The target is an acyl dehydratase from Pseudomonadota.

Target sequence: MATQMITAGQRLPERAYRPGTVQLFLYNAAIWNAHRIHYDLPYAQQHEGHPALLVDGPLQGDWLTQLVYDWMEEGDELLSFQYSNRRAGYLGDVLTAAGEVVAVEDGRATLALRLTNQAGQVITQGGASVRLAETA

Starting minibinder sequence: RYSADELARLLDDAPRLFALIQAQLAEQAAEDDDGSSSWLGRTVTIEGEEGLRLLARMSIVARLTQDNV

The two are predicted to dock like this:
Amino acid sequence: MATQMITAGQRLPERAYRPGTVQLFLYNAAIWNAHRIHYDLPYAQQHEGHPALLVDGPLQGDWLTQLVYDWMEEGDELLSFQYSNRRAGYLGDVLTAAGEVVAVEDGRATLALRLTNQAGQVITQGGASVRLAETA
Amino acid sequence: RYSADELARLLDDAPRLFALIQAQLAEQAAEDDDGSSSWLGRTVTIEGEEGLRLLARMSIVARLTQDNV
Repeated sequence: MATQMITAGQRLPERAYRPGTVQLFLYNAAIWNAHRIHYDLPYAQQHEGHPALLVDGPLQGDWLTQLVYDWMEEGDELLSFQYSNRRAGYLGDVLTAAGEVVAVEDGRATLALRLTNQAGQVITQGGASVRLAETA
Repeated sequence: RYSADELARLLDDAPRLFALIQAQLAEQAAEDDDGSSSWLGRTVTIEGEEGLRLLARMSIVARLTQDNV
């Protein structure tokens, strides 16, 4: 695979995620998130009015981070990462992480990132700033 | 594959990043004063060497939970 010049408008390779109950349990145990909406289905449905267990905001952030790291080349450096949860994501959804290079200036790429559900709705928006490696 | 020691370090770091995220979201809730406790519409920003290092570790934790079967 040949290294290509990074330009605005380039799209990052997409990733699809289909979280299950075991993943949510392990993730929430690992980060010490005890919110019942992530593991207690009767609670999520009866007390919060959600149709299913909710996928953690931070887990969605991690999926967008994985997309950025998978796109980065050797020597590139992540300078910042941000995300904002716009809509609930649920267990049972197919959540697609996608991204685009929106600017390249002074050796830095700015990325726009998003997570969308199977209905095409944006669940989470994000962004990243990456210092591109100086090539030989 | 991760050793027991490597897993212990991952388990130590992931809650630390989550705590930083919670602090950011709580600070924004106080500023907005919108009466909502929802995370929706609020922004988490990770920057600086410490925060980005923790983010990388949390990303590994997430990947491990994806591949556990």

All structures and binding effects described here are computed predictions, not experimental measurements.

The first trial changes the binder's phenylalanine 18 to proline and arginine 63 to leucine. With these in place, the target is predicted to be engaged worse than by the starting design, which remains the template, the best design so far. In the first helix, Phe18 lies against target Ile31, Asn33 and Pro58, whereas proline reaches only Ile31 and may also strain the helix. In the second helix, Leu63 cannot keep arginine's salt bridge to target Asp70. Either loss could contribute.

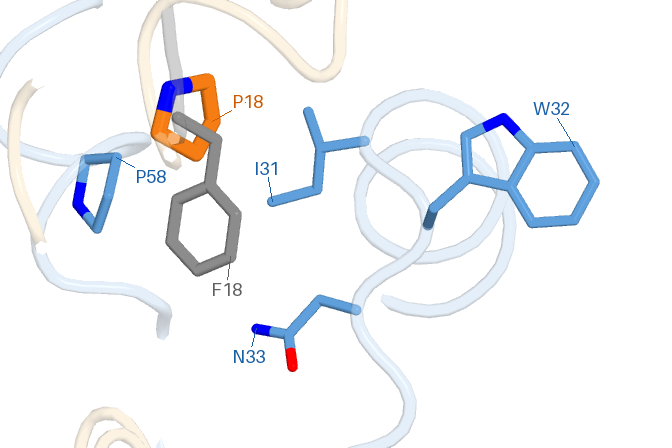
Phenylalanine 18 to proline, with the old side chain in gray, the new one in orange, and target Ile31, Trp32, Asn33 and Pro58 in blue. Each close-up shows one of several predicted models, with close polar atoms joined by dashes; some don't hold up in repeat predictions, and the text doesn't count them.

The second trial changes proline 15 to alanine and methionine 58 to serine. For this pair, the predicted binding verdict is favorable. Ala15 keeps only target Ile31 from proline's contacts with Ala30, Ile31 and Trp32, but alanine generally suits a helix better. In the second helix, Ser58 trades methionine's packing against target Ile31 for a hydrogen bond to target Asp62. The gain could come from the helix, the new bond or both, and both substitutions enter the template.

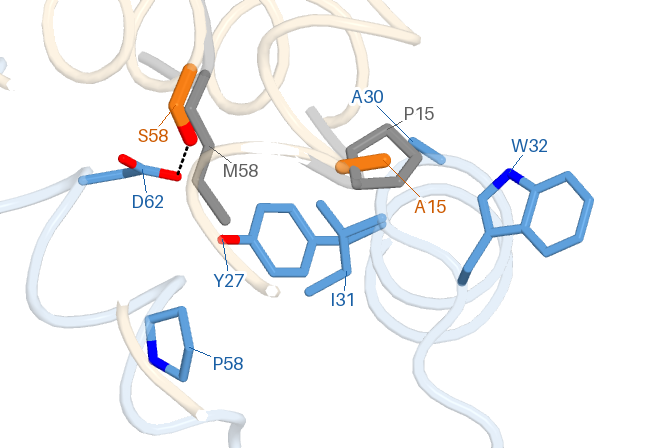
Proline 15 to alanine and methionine 58 to serine, with target Ala30, Ile31, Trp32 and Asp62.

Under the third trial's substitutions, alanine 15 to tyrosine and phenylalanine 18 to tryptophan, the interface is expected to become neither stronger nor weaker. Tyr15 rests on target Trp32 instead of Ile31. Trp18 covers the same target residues as phenylalanine, though binder Ile21 loses touch with target Pro58. A larger aromatic ring seems to fit without adding anything, and the template stands, as it does after any tie.

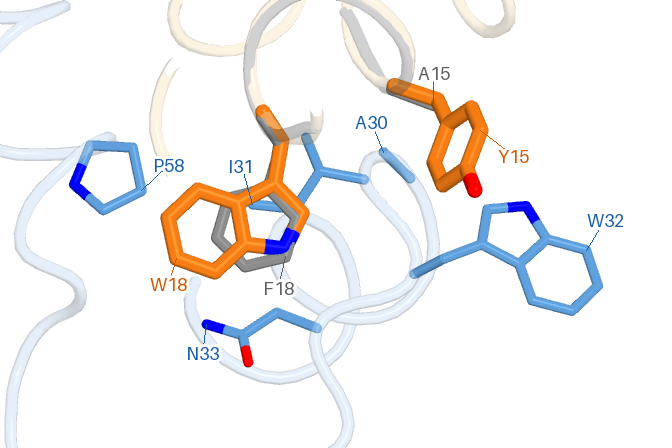
Alanine 15 to tyrosine and phenylalanine 18 to tryptophan, with target Ile31, Trp32, Asn33 and Pro58.

The fourth trial changes arginine 63 to lysine and threonine 65 to lysine, and predicted binding is unaffected. Lys63 keeps the positive charge but not the salt bridge to target Asp70. Lys65 still meets target Leu26, while giving up threonine's contact with Tyr27 and hydrogen bond to Gln23. The tie suggests that neither polar link is essential.

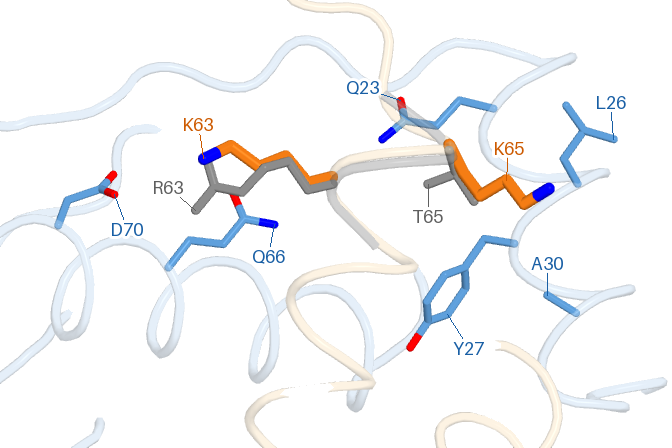
Arginine 63 to lysine and threonine 65 to lysine, with target Gln23, Leu26, Tyr27 and Asp70.

The fifth trial changes alanine 56 to isoleucine and arginine 63 to leucine. With these in place, the target is predicted to be engaged as well as by the template. In the second helix, Ile56 leans on target Tyr69 just as alanine does, and Leu63 again forfeits the salt bridge. Since leucine is tolerated here, proline becomes the likelier cause of the first trial's setback.

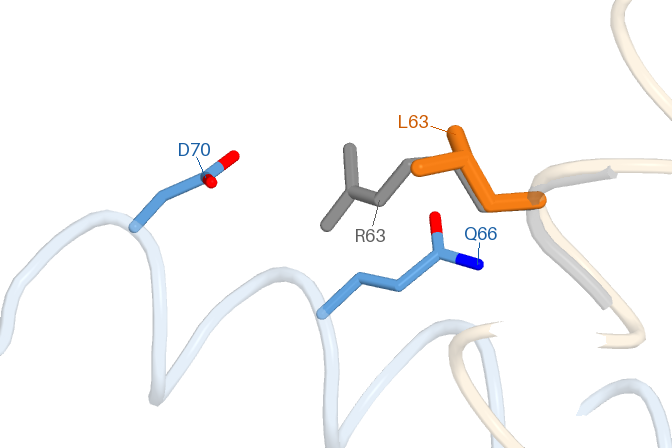
Arginine 63 to leucine, beside target Gln66 and Asp70.

Looking at the sixth trial, threonine 45 to phenylalanine and leucine 52 to glutamate, the computed binding verdict is neutral. On the binder's strand, Phe45 settles against target Ser80 and Gln82, where threonine makes little contact. In the second helix, Glu52 keeps target Leu78, loses Leu79 and Ser80, and hydrogen bonds to Tyr69. Other contacts shift too, so gains and losses may cancel.

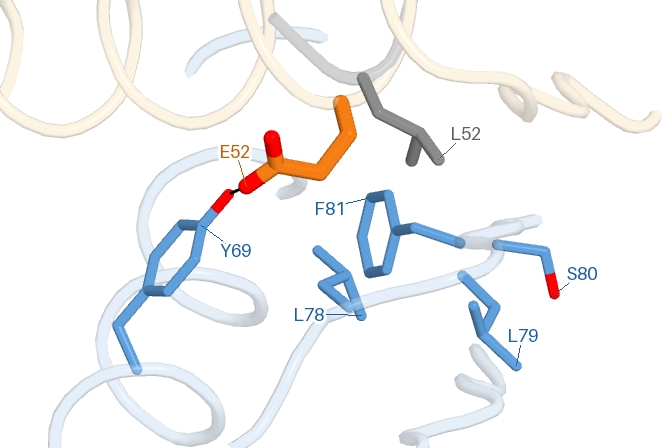
Leucine 52 to glutamate, among target Tyr69, Leu78, Leu79 and Ser80.

Under the seventh trial's alanine 15 to serine and glutamate 47 to arginine, the modelled interface becomes neither stronger nor weaker. Ser15 touches target Ile31 as alanine does, and Arg47, in a loop, makes fuller contact with target Ser80. Neither glutamate nor arginine forms a salt bridge with the target here, which may explain why reversing the charge is tolerated.

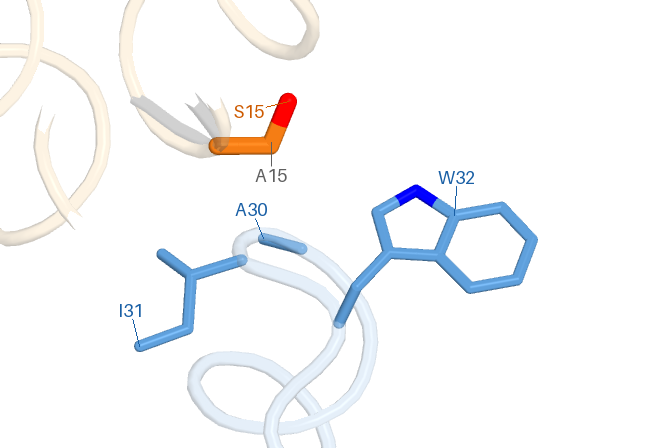
Alanine 15 to serine, near target Ala30, Ile31 and Trp32.

The eighth trial changes phenylalanine 18 to threonine and valine 44 to alanine, and predicted binding suffers. Thr18 retains only target Ile31, and both it and binder Ile21 lose contact with target Pro58. On the strand, Ala44 preserves valine's packing and backbone hydrogen bond with target Tyr83. The missing aromatic ring is thus the more plausible cause, although the smaller side chain at 44 may contribute. Neither substitution is kept.

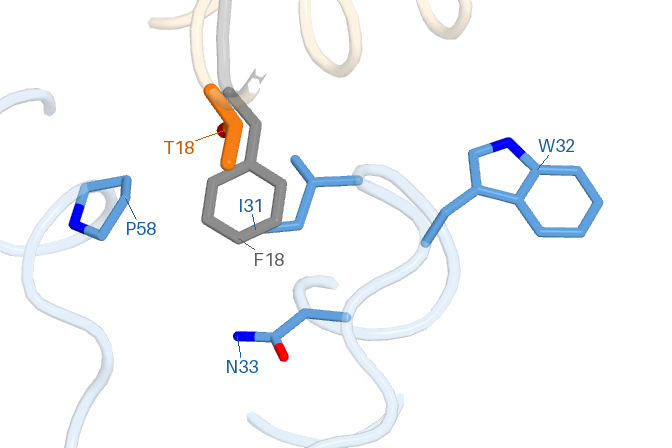
Phenylalanine 18 to threonine, with target Ile31, Trp32, Asn33 and Pro58.

The ninth trial changes phenylalanine 18 to histidine and serine 59 to alanine. With these in place, the target is expected to be held as well as by the template. His18 misses target Pro58 but still spans Ile31 and Asn33, so its flat aromatic ring may do much of phenylalanine's work. In the second helix, Ala59 keeps serine's contact with target Thr65 and its backbone hydrogen bond to target Gln66, neither of which appears to need the hydroxyl.

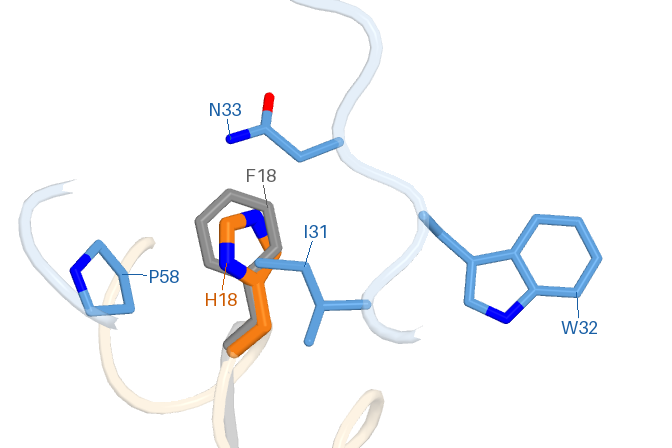
Phenylalanine 18 to histidine, with target Ile31, Trp32, Asn33 and Pro58.

For the tenth trial, isoleucine 21 to alanine and glutamine 66 to aspartate, the predicted verdict on binding is neutral. In the first helix, Ala21 no longer reaches target Pro58. At the end of the second, the shorter Asp66 loses glutamine's packing against target Tyr17 and its hydrogen bond to target Gln66. The contacts do not explain why these losses carry no evident cost.

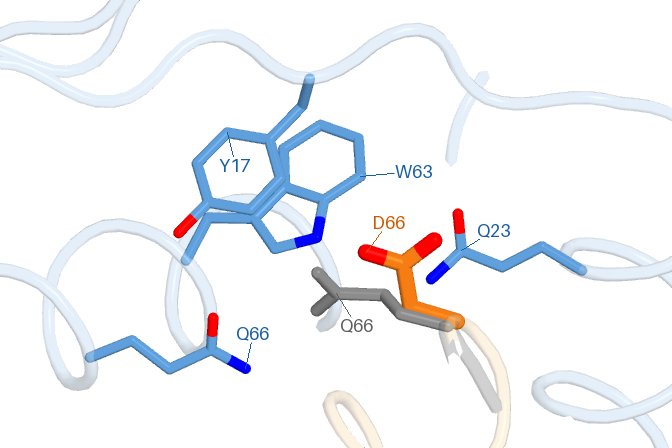
Binder glutamine 66 to aspartate, near target Tyr17, Gln23 and Gln66.

Under the eleventh trial's arginine 1 to histidine and tryptophan 39 to tyrosine, the interface is predicted to keep its strength. Position 1 makes no lasting contact with the target in either form. In the loop, Trp39 only grazes target Gly57 and Asn85, and tyrosine grazes just Asn85, so there is probably little to lose.

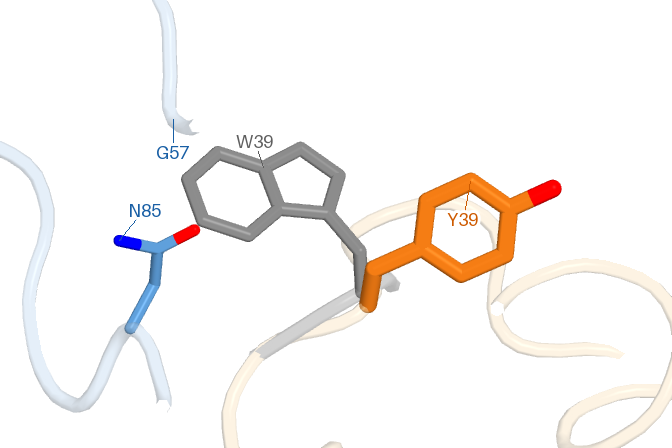
Tryptophan 39 to tyrosine, beside target Gly57 and Asn85.

The twelfth trial changes threonine 43 to isoleucine and glutamine 66 to glutamate, and computed binding is unaffected. Loop residue Ile43, like threonine, merely brushes target Gln82, Tyr83 and Ser84. Glu66 exchanges glutamine's contacts with target Tyr17 and Gln66 for a salt bridge to target Arg15. Charged groups must shed water to pair up, which may make this an even trade.

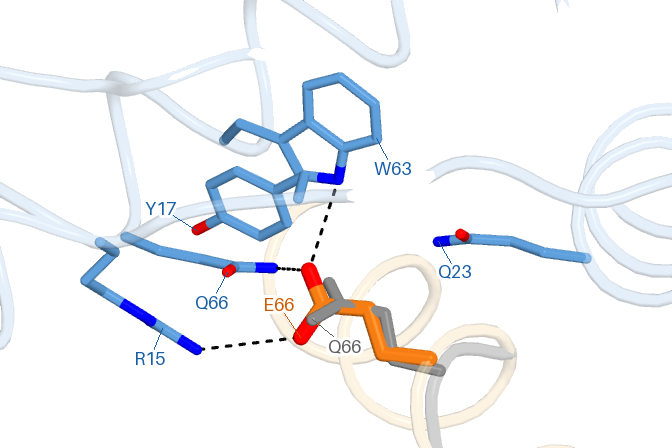
Binder glutamine 66 to glutamate, near target Arg15, Tyr17 and Gln66.

The thirteenth trial changes tryptophan 39 to glutamine and serine 59 to histidine. With these in place, predicted engagement of the target matches the template's. Gln39 stays at the fringe of target Asn85. The larger His59 lies against target Thr65, Gln66 and Tyr69 but lacks the backbone hydrogen bond to Gln66, so the added packing may only replace what is lost.

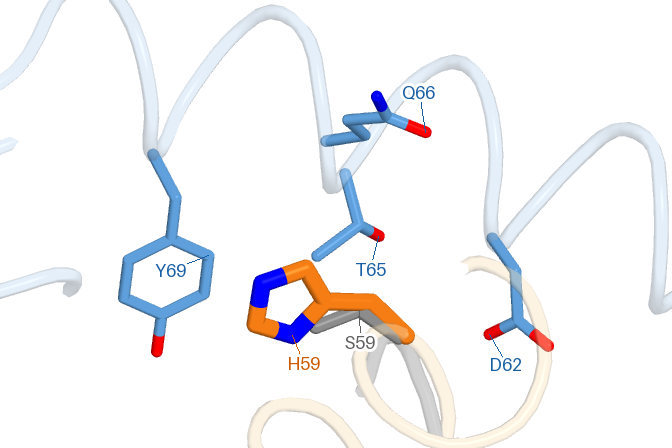
Serine 59 to histidine, among target Thr65, Gln66 and Tyr69.

Looking at the fourteenth trial, serine 59 to alanine and threonine 65 to isoleucine, the predicted binding verdict is favorable. Ala59 again preserves serine's contacts. Ile65 gives up the hydrogen bond to target Gln23 and instead nestles against Gln23, Leu26 and Tyr27, while binder Leu11 loses contact with target Ala30. A larger nonpolar side chain plausibly suits the leucine and tyrosine on this target helix. Ala59 belonged to a neutral pair earlier, which points toward Ile65, but neither is tested alone and alanine may steady the binder's helix. Both join the template.

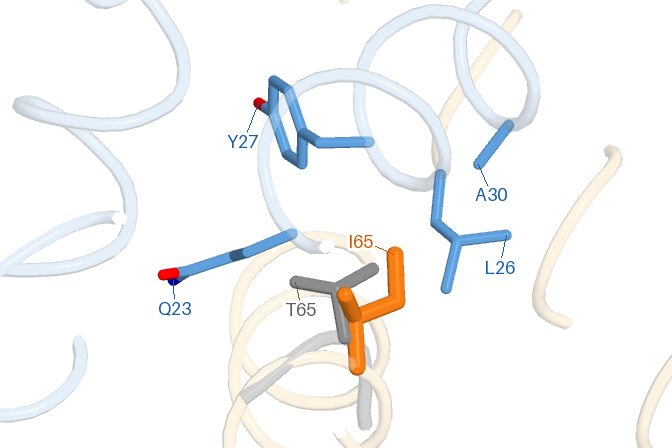
Binder threonine 65 to isoleucine, with target Gln23, Leu26, Tyr27 and Ala30.

Under the fifteenth trial's aspartate 5 to glutamate and threonine 43 to lysine, the interface is expected to be neither stronger nor weaker than the new template's. Position 5, in the first helix, has no stable target contact either way. The longer Lys43 rests on target Gln82, and binder Gly41 gains a backbone hydrogen bond to target Ser84, but these additions apparently count for little.

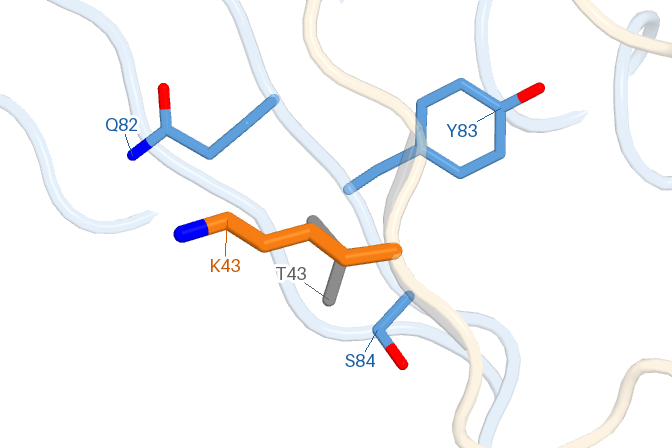
Threonine 43 to lysine, along target Gln82, Tyr83 and Ser84.

The sixteenth trial changes serine 37 to glycine and glutamine 66 to glutamate, and modelled binding is unaffected. Neither residue at loop position 37 holds a contact with the target. Glu66 lies against target Tyr17 as glutamine does in this template, and the earlier salt bridge does not reappear, suggesting that it is not a dependable interaction.

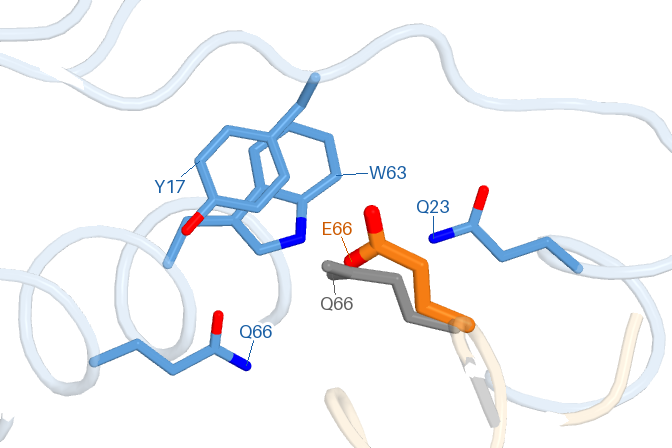
Binder glutamine 66 to glutamate, near target Tyr17, Gln23, Trp63 and Gln66.

The seventeenth trial changes phenylalanine 18 to aspartate and serine 58 to leucine. With these in place, the target is predicted to be engaged worse than by the template. Phe18 here covers target Ile31, Trp32, Asn33 and Pro58, whereas Asp18 reaches only Ile31 and brings a charge to a largely nonpolar patch. Leu58 presses on target Tyr27 and Asp62 but cannot supply serine's hydrogen bond to the carboxylate. Binder Ala15 also loses its packing, and Ala59 its backbone hydrogen bond. Either substitution could be responsible, and both are discarded.

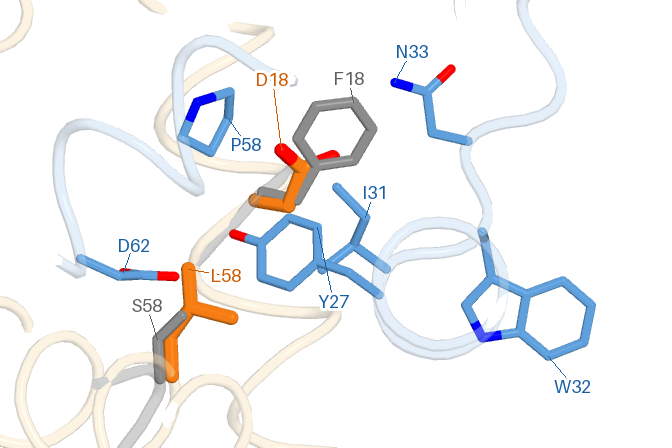
Phenylalanine 18 to aspartate and serine 58 to leucine, with target Tyr27, Ile31, Trp32, Asn33, Pro58 and Asp62.

The best design overall comes from the fourteenth trial and is predicted to bind far better than the start, with a confidently modelled interface. It carries proline 15 to alanine, methionine 58 to serine, serine 59 to alanine and threonine 65 to isoleucine.

Final sequence: RYSADELARLLDDAARLFALIQAQLAEQAAEDDDGSSSWLGRTVTIEGEEGLRLLARSAIVARLIQDNV

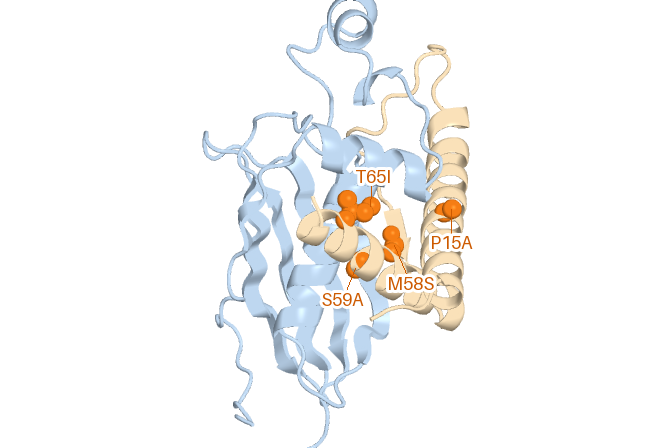
The final complex, with the target in pale blue, the binder in pale orange and the side chains that differ from the start as orange spheres.

For this target, the predictions favor an aromatic ring at binder position 18, facing target Ile31, Trp32, Asn33 and Pro58. Phenylalanine, tryptophan and histidine all serve. They also favor alanine at 15 together with a small hydrogen bond donor at 58 for target Asp62, and alanine at 59 together with a branched nonpolar side chain at 65 for target Leu26 and Tyr27.

Backbone hydrogen bonds from binder Gly41, Val44 and Ile46 to target Asn85, Tyr83 and Phe81 appear in both the starting and final models, as does packing by binder Leu40, Leu52 and Leu55. These seem worth preserving, though most go untested. Binder positions 39, 43, 47, 63 and 66 accept varied side chains with no predicted gain. The substitutions to avoid, each seen only as part of a pair, are proline, threonine or aspartate at 18, and possibly a bulky nonpolar residue at 58.